Nanobody variants against a bacterial glutaredoxin

Target, bacterial glutaredoxin: MDPTLKAQFDETVKSHPIVLFMKGNALFPQCGFSARALQLLQPLGPVHTVDVLADPNVRQGIKDYSNWPTIPQVYIHGKFVGGSDILMELAERGELQDLVAAGGK

Starting nanobody, numbered sequentially along the chain: QLQLQESGPGLVKPSETLSLTCTVSGGPINSGVYLWGWIRQPPGKGLEWIGHIHFVGYTKYNPSLENRVTISVDTSKNQFSLKLSSVTAADTAVYYCARFRRYYGGGSELDYRGQGTLVTVSS

The two are predicted to dock like this:
Amino acid sequence: MDPTLKAQFDETVKSHPIVLFMKGNALFPQCGFSARALQLLQPLGPVHTVDVLADPNVRQGIKDYSNWPTIPQVYIHGKFVGGSDILMELAERGELQDLVAAGGK
Amino acid sequence: QLQLQESGPGLVKPSETLSLTCTVSGGPINSGVYLWGWIRQPPGKGLEWIGHIHFVGYTKYNPSLENRVTISVDTSKNQFSLKLSSVTAADTAVYYCARFRRYYGGGSELDYRGQGTLVTVSS
């Protein structure tokens, strides 16, 4: 992958406790999975969102960066956690609030 | 090169807890692309999936074993573990730790496993 783009992603995911690469933005999510991921994350703290529809290089680049083929993508303390599926599973188990502590290690 | 290495006692008494650790080298375990888990092969039988864990702590277990199984992860040591309680002779098997690649839309696929360690349950 492009080293400049990798460095930008590294900086973004390390600069914020919770980063969500999503379709659309926080005011206007453009996909139900992106909207659900954002809704589940917002109670945990500030969510830094990146709209992958704004730049096709970001959309493809973040998939290459994580080695995961779909959007949304959740990063906690710089580590790729997954998409909306892991968030929904944690919520069903009552464990969503622990995510920021667990992912930071 | 990713390597998975099982460790733990090879002999366990009936009713006690089987405990194994898998040490992962050649790559970190803190990625949401993968799940980390255990499979076993009893003598003369096929492979049986025991369960797996996501590095944030989320687990899934084989329903036939779920009441006796705990899988844990320690990202600081790059290790994950298996505890199987109340063992009987039926739990005698070769136990493998394994990495599973998650797929979009659900499911996962075994892509690496250790060499295996025989655990015998005997008085």

All structures and binding effects described here are computed predictions, and none has been measured.

1. Upon Y58F, the complex with the target is predicted to form about as readily. The nanobody's Y58, in CDR2, lies against the target's helical residues I86, E89, L90 and R93, and phenylalanine reaches the same residues. The hydroxyl therefore seems to add little in this setting. The starting design remains the parent, the best design so far, on which the next variant is built.

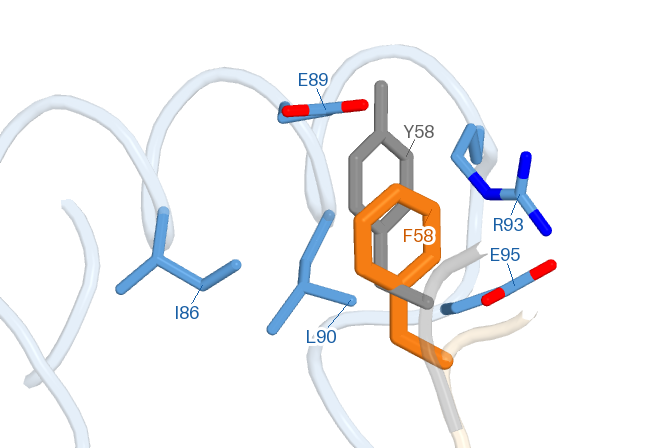
Y58F beside target I86, E89, L90 and R93, with the old side chain in gray, the new one in orange and target residues in blue. The close-ups each come from a single predicted structure, whose polar contacts are dashed; only those that persist from model to model count as bonds in the text.

2. R102S is expected to weaken the complex greatly. In the parent, this CDR3 arginine rests against target W68 and forms a salt bridge with target D85. With serine, the nanobody cannot be placed reliably on the target. A short, neutral side chain presumably lacks both the reach to cover the tryptophan and the charge to pair with the aspartate. The parent keeps R102.

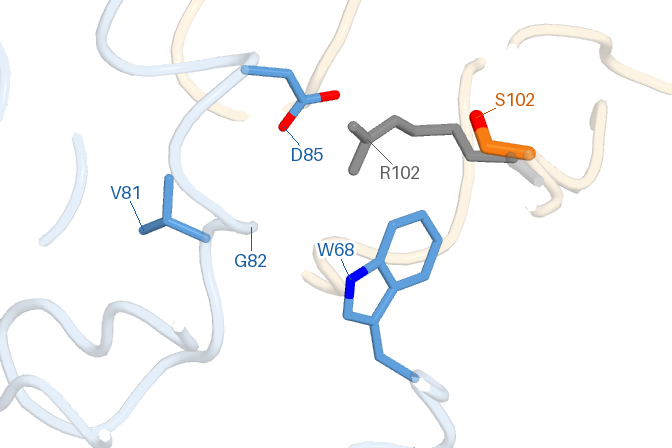
R102S laid onto the parent's pose, with target W68, V81, G82 and D85.

3. The N30D+R102V variant is one to drop, as it is predicted to bind far worse. The parent's N30, in CDR1, touches target K79, while R102 engages target W68 and D85. The variant has no dependable binding geometry from which to read new contacts. Given the serine result, losing the arginine is the likelier cause, but this pairing cannot tell us what N30D does alone.

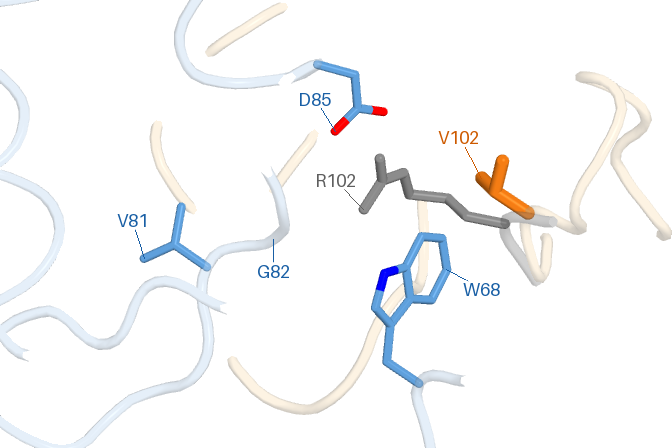
R102V superimposed on the parent's pose, near target W68 and D85.

4. Binding-wise, the G32L variant is predicted to be severely impaired. G32, in CDR1, makes a backbone-to-backbone hydrogen bond with F80 in a target strand, and with leucine the placement of the nanobody becomes uncertain. Glycine allows a close approach and backbone angles that other residues find costly, so leucine may crowd the strand or distort the loop. G32 stays.

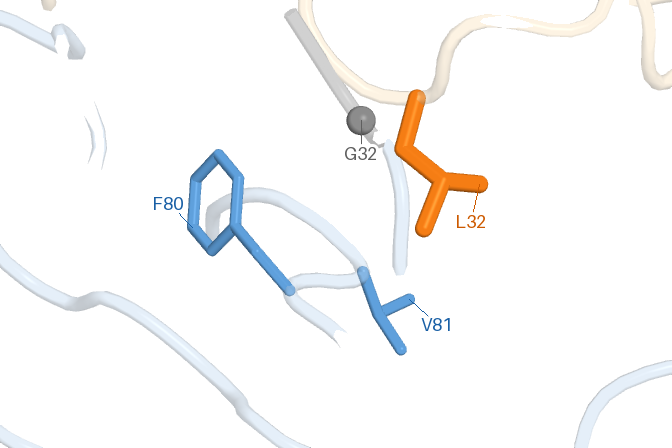
G32L next to target F80 and V81.

5. The likely effect of R102Q is that binding gets much weaker. The parent's contacts with target W68 and D85 again give way to a complex with no well-defined arrangement. Glutamine is fairly long and can donate hydrogen bonds, but it is shorter than arginine and uncharged. Together with serine and valine, it suggests that this site needs arginine's charge, its reach or both. The parent is unchanged.

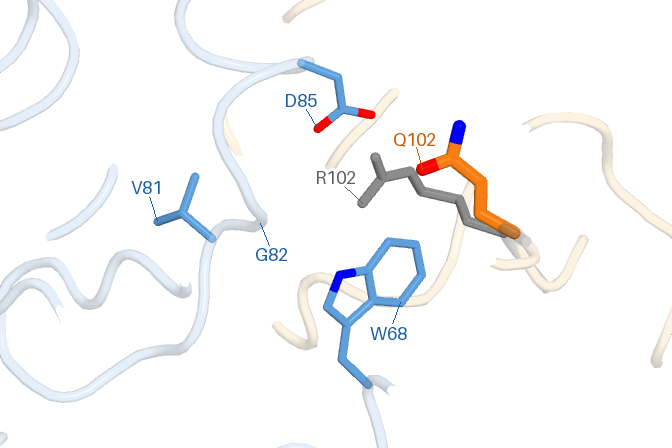
R102Q overlaid on the parent's pose, with target W68, V81, G82 and D85.

6. Upon Y104P, the modelled complex forms far more readily. The CDR3 tyrosine sits against the target loop residues P69 and T70; proline keeps both and adds target W68. Proline's ring often pairs well with aromatic side chains, and it also restricts the backbone. A closer fit and a stiffer CDR3 are thus both plausible reasons why the smaller residue does better. This variant becomes the parent.

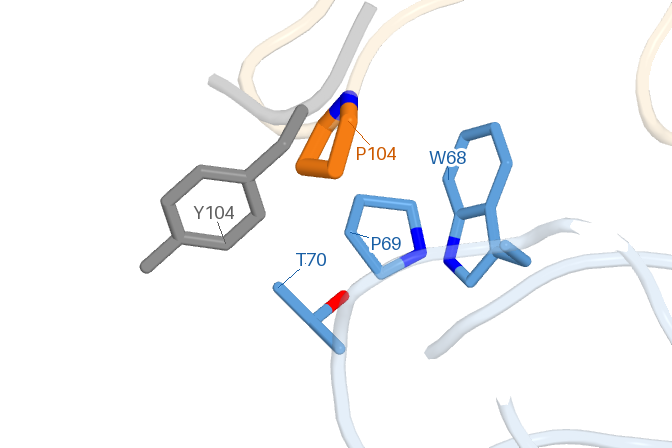
Y104P against target W68, P69 and T70.

7. R101N+P104H is expected to weaken the complex sharply. Both mutations fall in CDR3, where R101 hydrogen-bonds to the backbone of target N67 and P104 fits against target W68, P69 and T70. No trustworthy pose emerges for the variant. Two holds on the same target loop are altered at once, so the loss cannot be assigned to either. Neither mutation is carried forward.

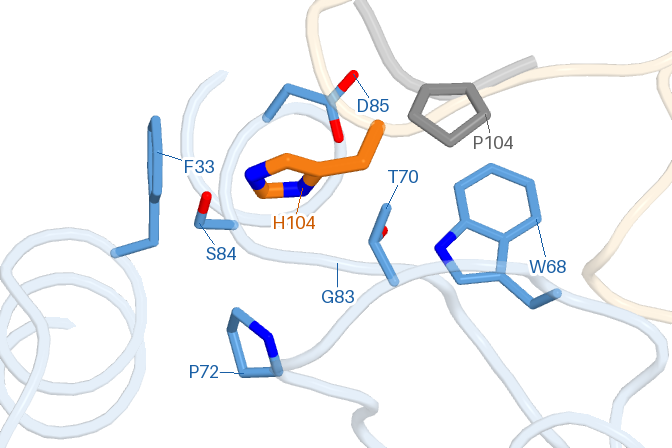
P104H with surrounding target residues, including W68, T70, P72 and D85.

8. The T59S variant brings no predicted gain and no loss. This CDR2 residue hydrogen-bonds to target R93 through its backbone, and serine preserves the bond. That is probably why removing threonine's methyl group matters so little. Compare G32L: a backbone contact can tolerate a new side chain, but presumably only one that suits the local geometry. The parent retains T59.

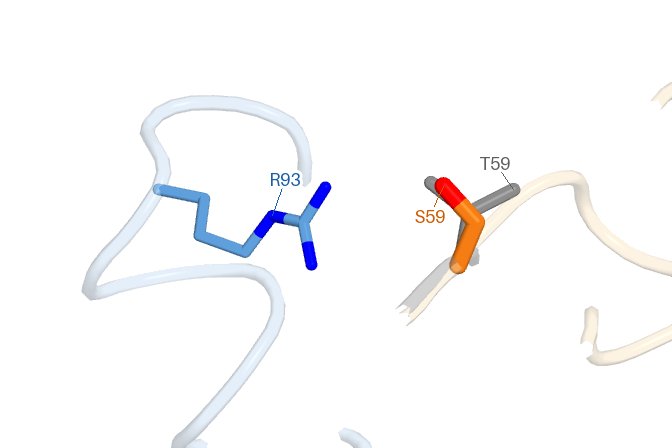
T59S beside target R93.

9. Binding-wise, the N30D+Y103H variant is predicted to be improved. D30 still lies against target K79 and now forms a salt bridge with it. In CDR3, Y103 only grazes target W68, and histidine makes similarly faint contact with target W68 and D85. The new charge pair is the more obvious explanation, although the two mutations are not separated. The result also supports blaming R102V in variant 3. Both mutations enter the parent.

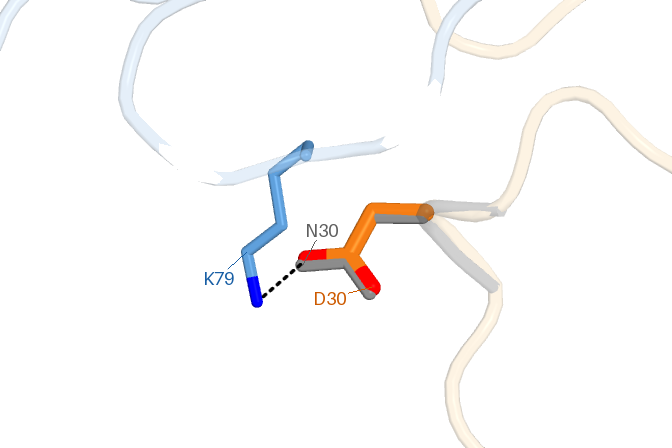
N30D beside target K79.

10. The likely effect of S31N+Y58M is that binding gets stronger. Position 31, in CDR1, merely brushes target F80 with either residue. M58 covers the same target residues as tyrosine, I86, E89, L90 and R93, while giving up a hydrogen bond that Y58 makes to E89 in this parent. Flexible methionine may settle better against the helix, but the contacts alone do not explain the gain or show which mutation supplies it. This variant is the new parent.

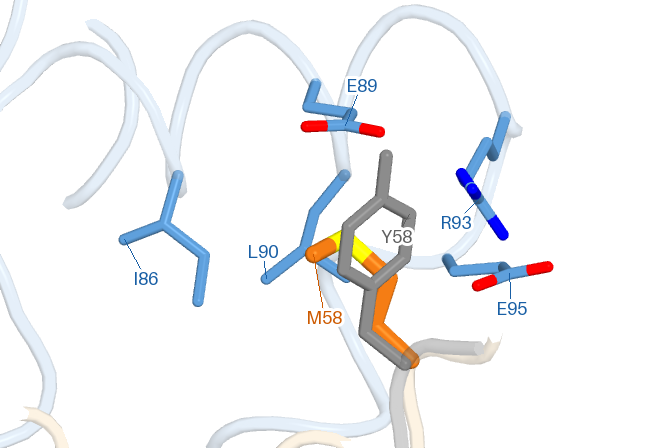
Y58M among target I86, E89, L90, R93 and E95.

11. Upon G32L+P104Y, the complex is predicted to form far less readily. The mutations replace the glycine that bonds to the backbone of target F80 and the proline that meets target W68, P69 and T70, leaving no convincing docked arrangement. Variants 4 and 6 show that leucine at 32 and tyrosine at 104 are each much the poorer choice, so both probably contribute. The parent stands.

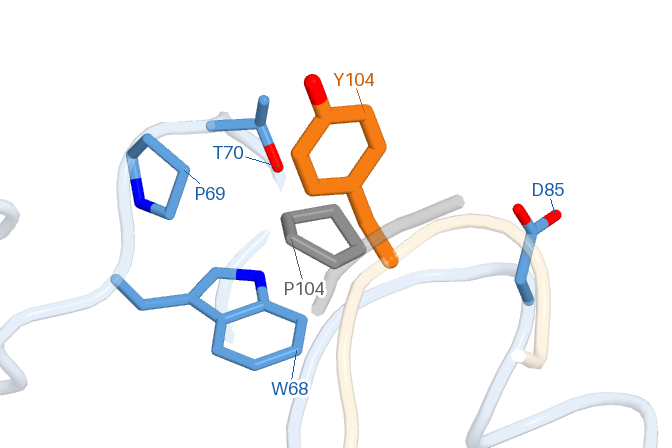
P104Y near target W68, P69, T70 and D85.

12. M58L+H103Y is expected to leave the strength of the complex about the same. Leucine retains methionine's contacts with target I86, E89, L90 and R93. Y103 skims target W68 and loses histidine's marginal contact with D85, while the nanobody's R102 picks up target I86. Unless opposing effects cancel, leucine serves about as well as methionine, and histidine and tyrosine are similarly acceptable at 103. The parent keeps M58 and H103.

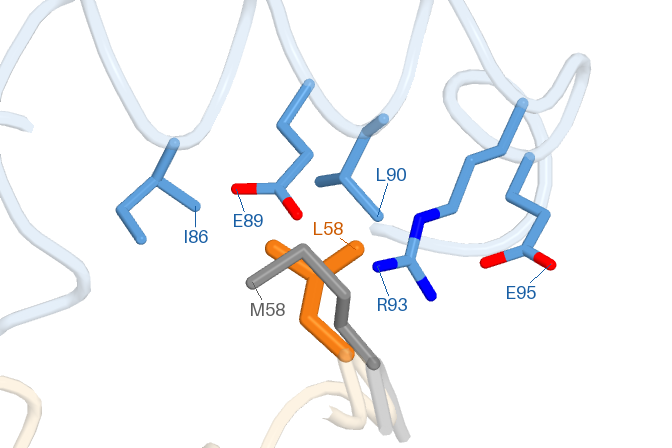
M58L against target I86, E89, L90 and R93.

13. The R101E+P104V variant is dropped, with worse predicted binding. The parent's R101 hydrogen-bonds to both the backbone and the side chain of target N67, whereas glutamate finds no lasting partner. Valine at 104 still reaches target W68, P69 and T70. The lost bonds point toward position 101, since a carboxylate cannot stand in for arginine as a hydrogen-bond donor, though giving up proline's rigidity may also cost something.

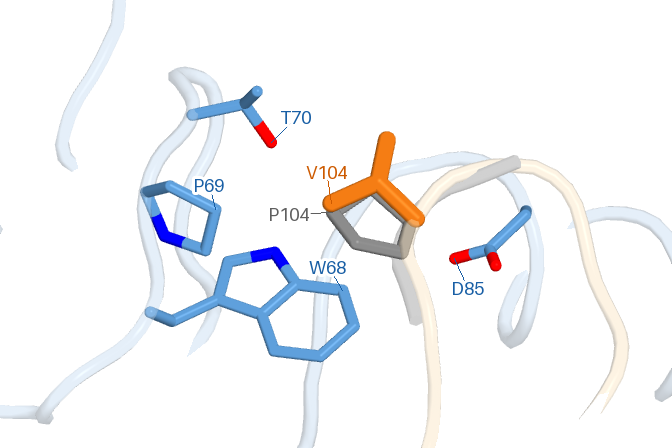
P104V with target W68, P69, T70 and D85.

14. Binding-wise, the F55L+H103A variant is computed to be impaired. F55, in CDR2, lies across the target strand residues K79, F80 and V81, but leucine makes only glancing contact with target F80 and A102. Alanine at 103 stays as peripheral to target W68 and D85 as histidine. The nanobody's V56 gains a contact with target L90, evidently without making up the difference. Losing the broad aromatic face is the likeliest cause, though it is not tested alone. Neither mutation is kept.

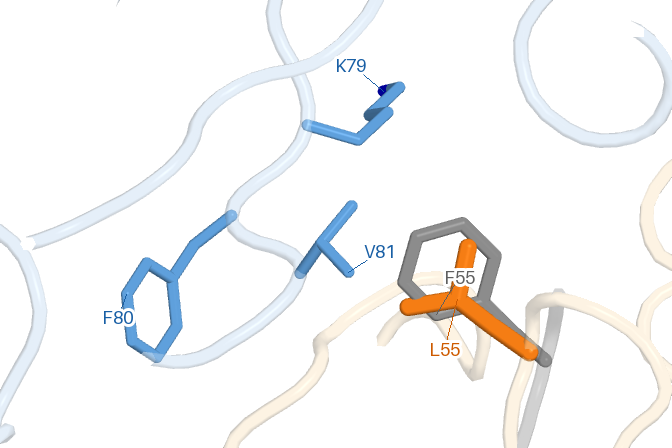
F55L beside target K79, F80 and V81.

15. The likely effect of K60W+R101N is that binding gets weaker. K60, in CDR2, forms a salt bridge with target E89; tryptophan touches that glutamate and hydrogen-bonds to it, but offers no charge. N101 loses arginine's bonds to target N67, probably because it is too short. Either change could account for the decline. Since R101N is compatible with a defined complex here, P104H may have contributed to the larger loss in variant 7. The parent is retained.

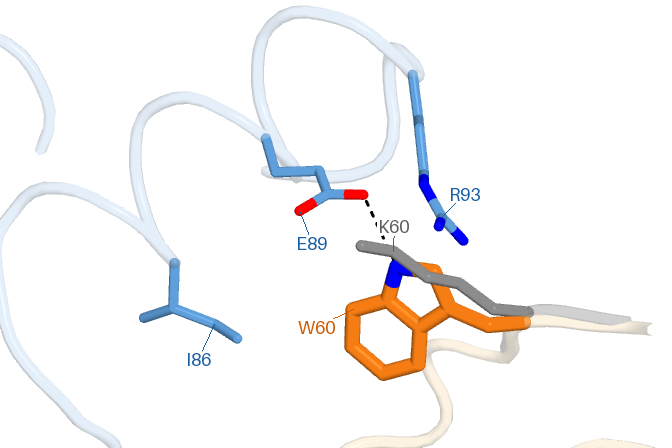
K60W near target I86, E89 and R93.

16. Upon H54F+M58F, the modelled complex forms far less readily. H54, in CDR2, hydrogen-bonds to the backbone of target V81 and nestles against V81 and I86. Phenylalanine cannot make that bond and meets target L90 instead. F58 keeps target E89, L90 and R93 but loses I86, and the unmutated F55 comes away from target K79, F80 and V81. In CDR3, R102 gains contact with target I86 and a salt bridge to target E89, and the G105 backbone bonds to target D85. These scattered changes suggest that the nanobody has shifted away from the strand. Because phenylalanine at 58 is tolerated in variant 1, H54F is the stronger suspect. The variant is set aside.

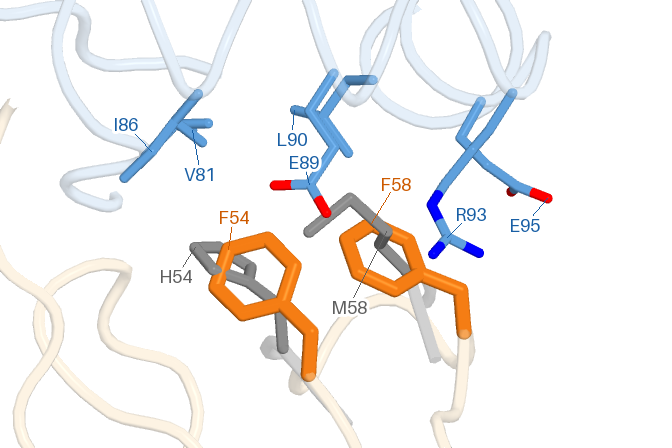
H54F+M58F with target V81, I86, E89, L90 and R93.

The best design of the series is variant 10, which carries N30D+S31N+Y58M+Y103H+Y104P relative to the start. It is predicted to bind far better than the starting nanobody, and its interface is modelled with confidence.

Final sequence: QLQLQESGPGLVKPSETLSLTCTVSGGPIDNGVYLWGWIRQPPGKGLEWIGHIHFVGMTKYNPSLENRVTISVDTSKNQFSLKLSSVTAADTAVYYCARFRRHPGGGSELDYRGQGTLVTVSS

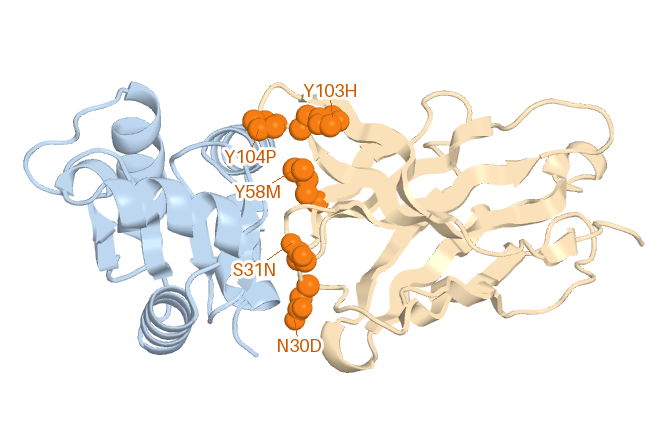
The whole final complex, with the target in pale blue, the nanobody in pale orange and the side chains that differ from the start as orange spheres.

Against this glutaredoxin, the predictions favor a binder that engages three neighboring surfaces. Along the target strand from K79 to V81, they favor glycine at nanobody position 32 for close backbone pairing, histidine at 54 for its hydrogen bond and an aromatic ring at 55. An acidic residue at 30, opposite target K79, appears to help.

On the target's helical surface, they favor a hydrophobic side chain at nanobody position 58, such as methionine or leucine. The nanobody's V56 adds nonpolar contact with target V81, L99 and A102, the backbone at 59 bonds to target R93, and K60 pairs with target E89.

At the target loop from N67 to T70, they favor proline at nanobody position 104, the clearest single gain, and arginine at 102, which links target W68 and D85. Arginine also appears preferable at 101, as a long hydrogen-bond donor to target N67.

The predictions argue against adding bulk at nanobody position 32 or putting a shorter, neutral residue at 102. With less certainty, because the mutations come in pairs, they also disfavor a nonpolar ring at 54, a smaller side chain at 55 and the loss of R101. Positions 59 and 103 appear to leave room for conservative changes.